# Side chains at a minibinder's interface with ribosome-binding factor A

The target was ribosome-binding factor A from unclassified Candidatus Omnitrophota.

Target sequence: MGRVEKVANAIKEETGSIIQNELRDPRLGFITVMRVELTKDLQLARIYCSVMGSEDKKDKAMEGLESARGFIRRLLSERLKLRLSPELVFKLDKSVDYSIEISETIERIKNESKKGRGADKKT

Starting binder sequence: SPLERERPMLLEKALQLIQWILRQIREAGVPESIIRKMETMRGKSREIFARDPSPENAFNQVFRQIPAILRQ

Every structure and binding effect described here was computed rather than measured.

## Contacts along helices 3 and 1

The first design carried I66M, at a binder helix 3 position that rested against target I102. In this variant, the predicted interaction with the target was weakened. No reliable binding pose emerged, so contacts could not explain the loss. The starting binder remained the template, the best design so far and the basis for the next mutation.

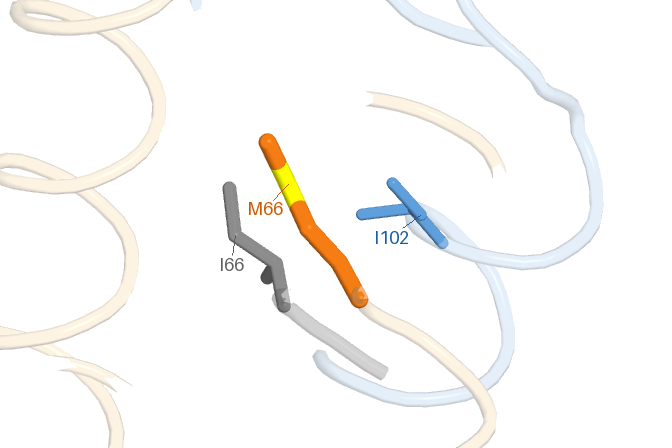
Binder mutation I66M beside target I102, with the old side chain in gray, the new one in orange and the target in blue. In every panel, a dashed line is a polar contact in that particular model; some don't hold up in repeat predictions, and the text doesn't count them.

K13I replaced a binder helix 1 lysine that touched target strand residues T32 and M34 and hydrogen-bonded to the backbone of target V33. Of the template and this variant, the better predicted binder was the variant, by a wide margin. The isoleucine gave up the hydrogen bond, kept target M34 and reached target Y98. A compact nonpolar side chain probably suited these hydrophobic neighbors better than a flexible, charged one. K13I joined the template.

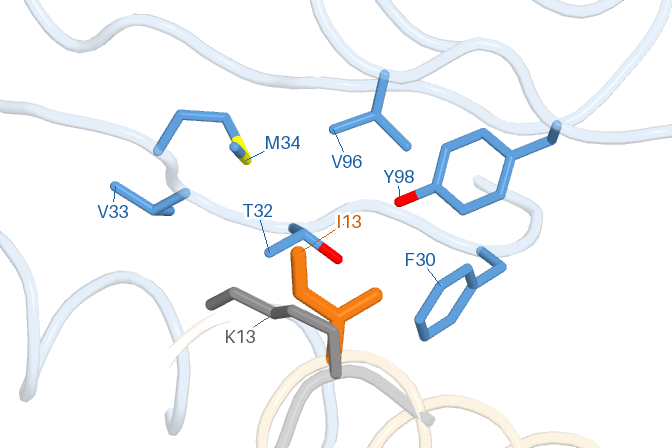
K13I among target F30, T32, V33, M34, V96 and Y98.

## Helix 1 opposite the target's F30 loop and I106 helix

I21W put a tryptophan where the binder's isoleucine had met target I106. Following this mutation, the complex showed severely impaired binding in the prediction. The variant could not be placed with confidence, perhaps because the indole ring was too large for the space beside the target helix.

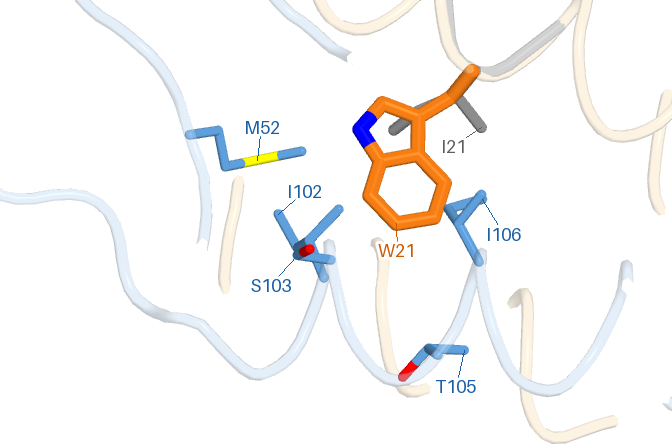
I21W laid onto the template's pose, with target M52, I102, S103, T105 and I106.

L17G removed a binder side chain that lay against target loop residues F30 and M52. In the modelled complex, the variant bound far less favorably than the template. It had no dependable pose. Glycine probably left a gap in the hydrophobic packing, and its flexibility may also have loosened helix 1.

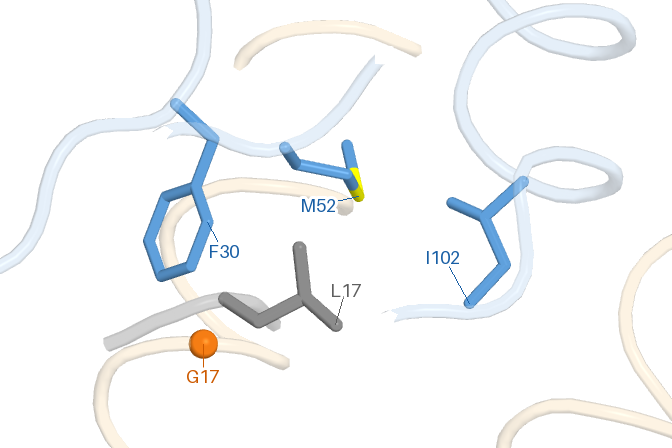
L17G superimposed on the template's pose, with target F30, M52 and I102.

W20L replaced a binder tryptophan that contacted target G29, F30, M52 and I106 and hydrogen-bonded to the G29 backbone. The predictions pointed to a large loss in affinity. No convincing complex formed. Leucine has no side-chain hydrogen-bond donor and was probably too small to span the target's loop and helix.

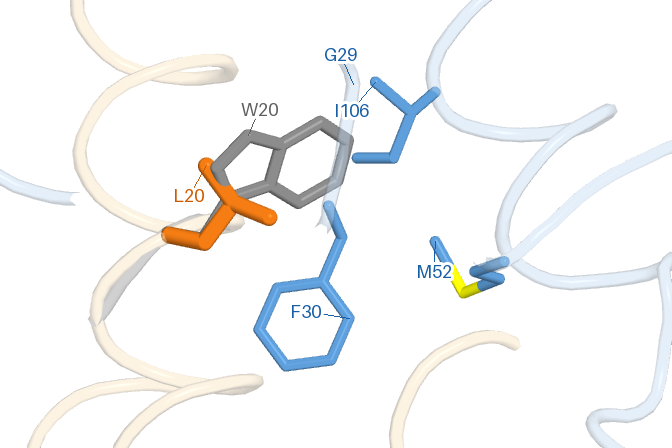
W20L laid onto the template's pose, with target G29, F30, M52 and I106.

Q16K introduced a positive charge where the binder's glutamine leaned on target F30. The predicted interaction was preserved, and the template still carried only K13I. Lysine also lay against F30, which suggested that the methylene groups of either side chain could supply this contact.

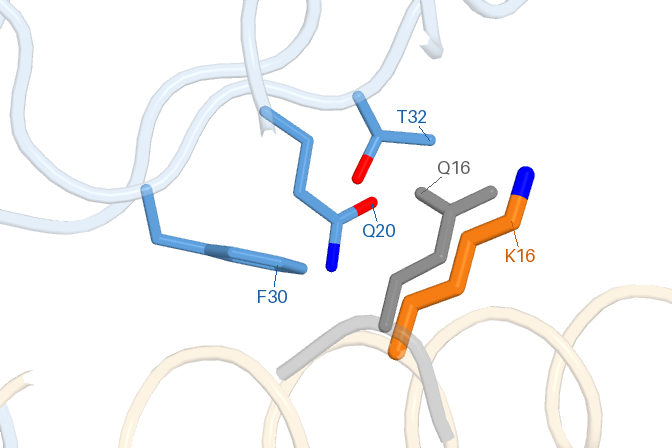
Q16K near target Q20, F30 and T32.

W20I put isoleucine in place of the binder tryptophan that bridged the target's G29 region, M52 and I106. Between this variant and the template, the predictions strongly preferred the template. As with leucine, the binding pose was unresolved. Hydrophobicity alone seemed insufficient here, although neither mutation separated the value of the broad ring from that of its hydrogen bond.

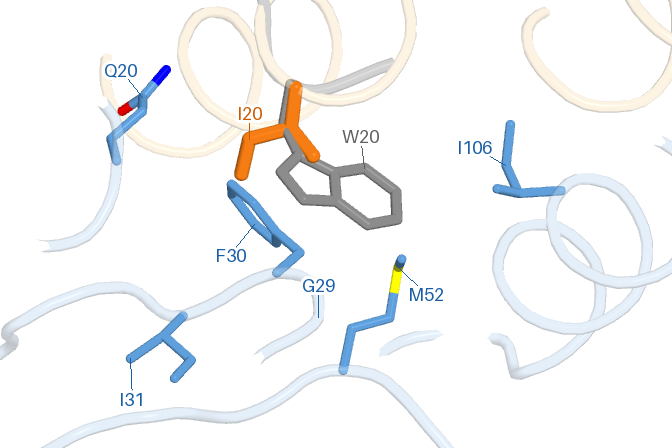
W20I superimposed on the template's pose, with target Q20, G29, F30, I31, M52 and I106.

A28G removed the methyl group of a binder residue that made a backbone hydrogen bond with target S113. After this change, the modelled complex showed impaired binding. The glycine only grazed S113. Its greater backbone freedom may have frayed the end of helix 1, which alanine tends to stabilize.

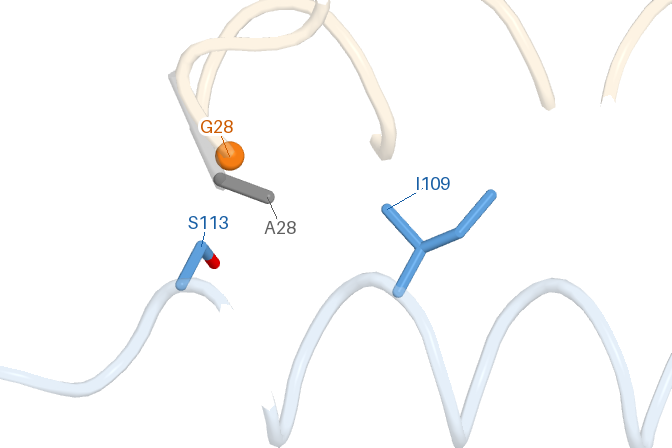
A28G near target I109 and S113.

Q16L placed a nonpolar residue where the binder's glutamine touched target F30. The variant was computed to bind about as favorably as the template and was not carried forward. Leucine kept the F30 contact and added a backbone hydrogen bond to target Q20, with no evident benefit. This position appeared to accept polar, charged and nonpolar side chains alike.

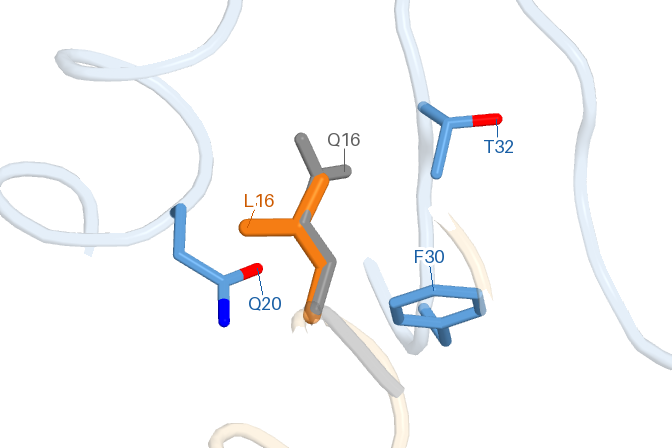
Q16L near target Q20, F30 and T32.

I21L moved the branch point of the binder side chain facing target I106. The predictions suggested no real difference in affinity, so the template kept isoleucine. Leucine touched target I102 as well as I106. Taken with I21W, this implied that the site tolerated a change of shape more readily than a large increase in volume.

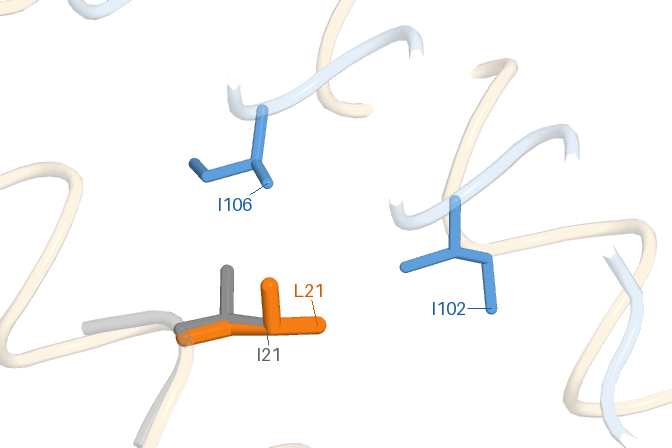
I21L beside target I102 and I106.

## Both helices around target M52, Y98 and I102

P67L replaced a binder helix 3 proline that sat against target E101 and I102. In this variant, the predicted interaction was strengthened. Leucine met the same residues, so new partners did not explain the gain. It may have fitted them more closely, or steadied the helix by supplying the backbone NH that proline lacks. The template now carried K13I+P67L.

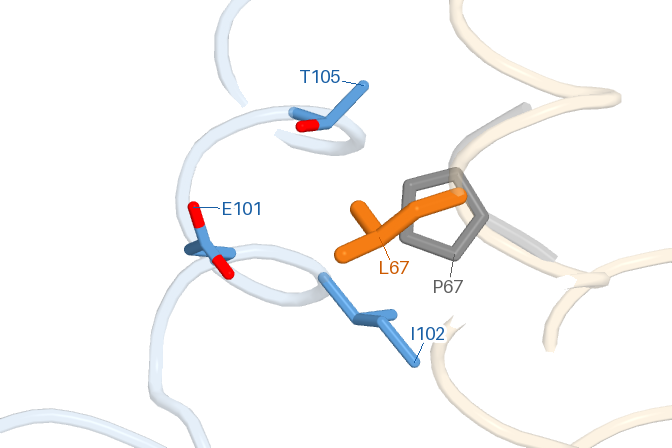
P67L beside target E101, I102 and T105.

L17Y introduced an aromatic ring where the binder's leucine contacted target F30 and M52. Of the two designs, the template was by far the better predicted binder. The variant found no reliable pose, possibly because tyrosine crowded the site or buried its hydroxyl group. Together with L17G, this pointed to a need for a medium-sized nonpolar side chain.

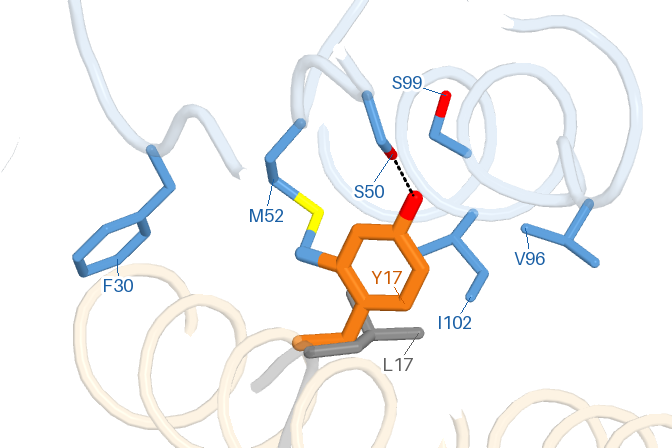
L17Y laid onto the template's pose, with target F30, S50, M52, V96, S99 and I102.

I66M was then made on the K13I+P67L template, where binder I66 still touched target I102. Following the mutation, predicted binding was essentially unchanged, and isoleucine was retained. Methionine kept the I102 contact. Since the same mutation had hurt the starting binder, its effect apparently depended on the surrounding sequence, though neither intervening mutation could be singled out.

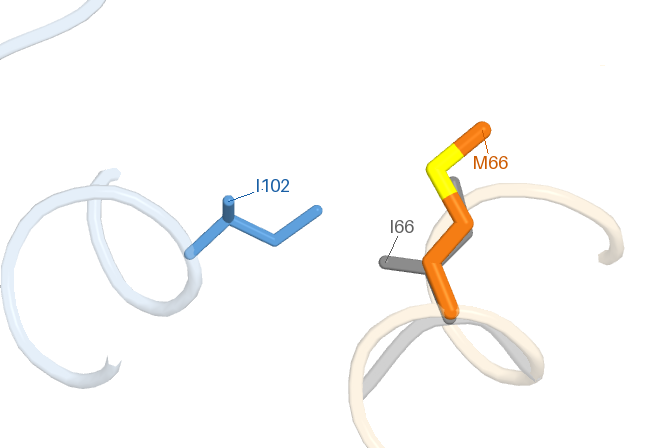
I66M beside target I102.

I13H replaced the binder isoleucine that, in this template, nestled against target F30, M34 and Y98. In the modelled complex, the variant bound much less favorably than the template. Histidine touched target T32 and M34 but lost F30 and Y98. Lysine had also missed these aromatic residues, supporting the inference that nonpolar packing toward Y98 mattered here.

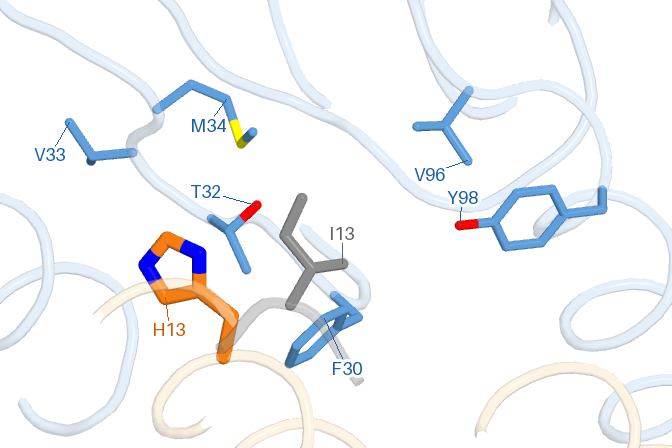
I13H among target F30, T32, V33, M34, V96 and Y98.

F59E put a carboxylate on binder helix 3, where phenylalanine had covered target loop residues V96 and Y98. The expected result, on the computed evidence, was a large loss in affinity. No trustworthy pose was obtained. Glutamate probably could not replace the ring's packing, and burying its charge against these residues would have been costly.

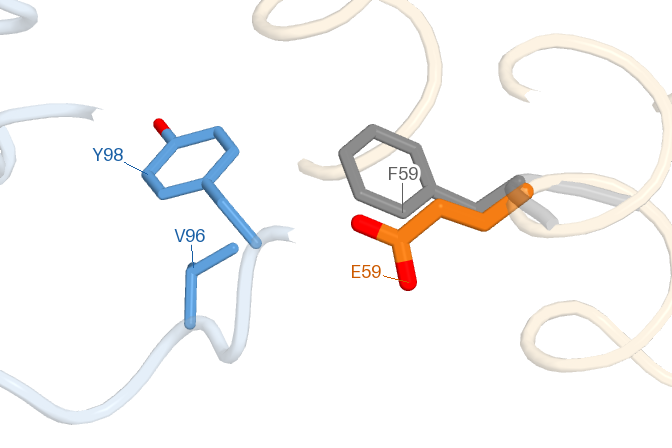
F59E superimposed on the template's pose, with target V96 and Y98.

F63Q put an amide on the same binder helix, where phenylalanine had contacted target Y98, S99 and I102. The predicted interaction was greatly strengthened, and the mutation joined the template. Glutamine kept those contacts and added hydrogen bonds to the backbone of target D97 and S99. It probably satisfied polar groups in the loop that a phenyl ring could not.

Elsewhere, binder Q16 gained a hydrogen bond to target Q20, binder L70 lost contact with target I109, and binder R71 lost its salt bridge with target E101. The effect therefore may not have been purely local.

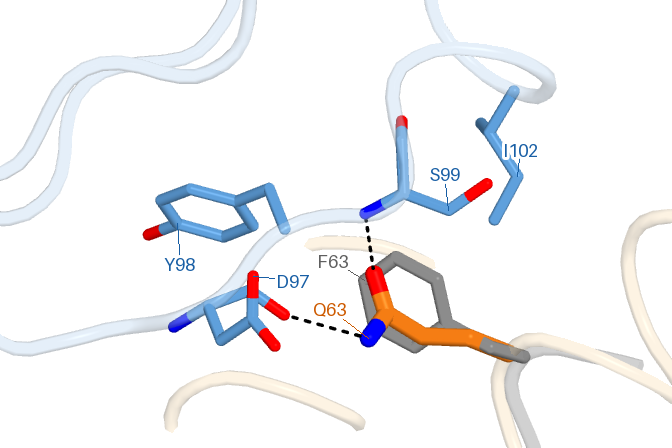
F63Q among target D97, Y98, S99 and I102.

## The interface as a whole

The best design overall carried K13I+F63Q+P67L. It was predicted to bind far better than the starting binder, and its interface was modelled with confidence.

Final binder sequence: SPLERERPMLLEIALQLIQWILRQIREAGVPESIIRKMETMRGKSREIFARDPSPENAFNQVQRQILAILRQ

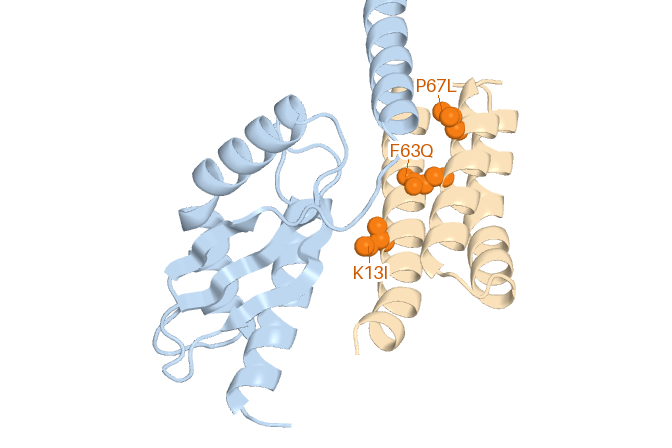
The whole final complex, with the target in pale blue, the binder in pale orange and the side chains that differ from the start as orange spheres.

On binder helix 1, the predictions favored a row of well-fitted hydrophobic side chains. These were isoleucine at 13 against target M34 and Y98, leucine at 17 against target F30 and M52, and isoleucine or leucine at 21 against target I106. Tryptophan was preferred at 20, where it combined broad packing with a hydrogen bond to the target's G29 backbone. Position 16 was permissive, while alanine was preferred over glycine at 28.

On binder helix 3, they favored phenylalanine at 59 over target V96 and Y98, glutamine at 63 to pair with the target's loop backbone, and leucine at 67 against target E101 and I102. Isoleucine was the safer choice at 66, since methionine matched it in only one background.

The predictions argued against lysine or histidine at binder position 13, bulky aromatics at 17 and 21, smaller aliphatic residues at 20 and a negative charge at 59. They also disfavored glycine at 17 and 28, proline at 67, and phenylalanine at 63, where the target's backbone offered hydrogen bonds.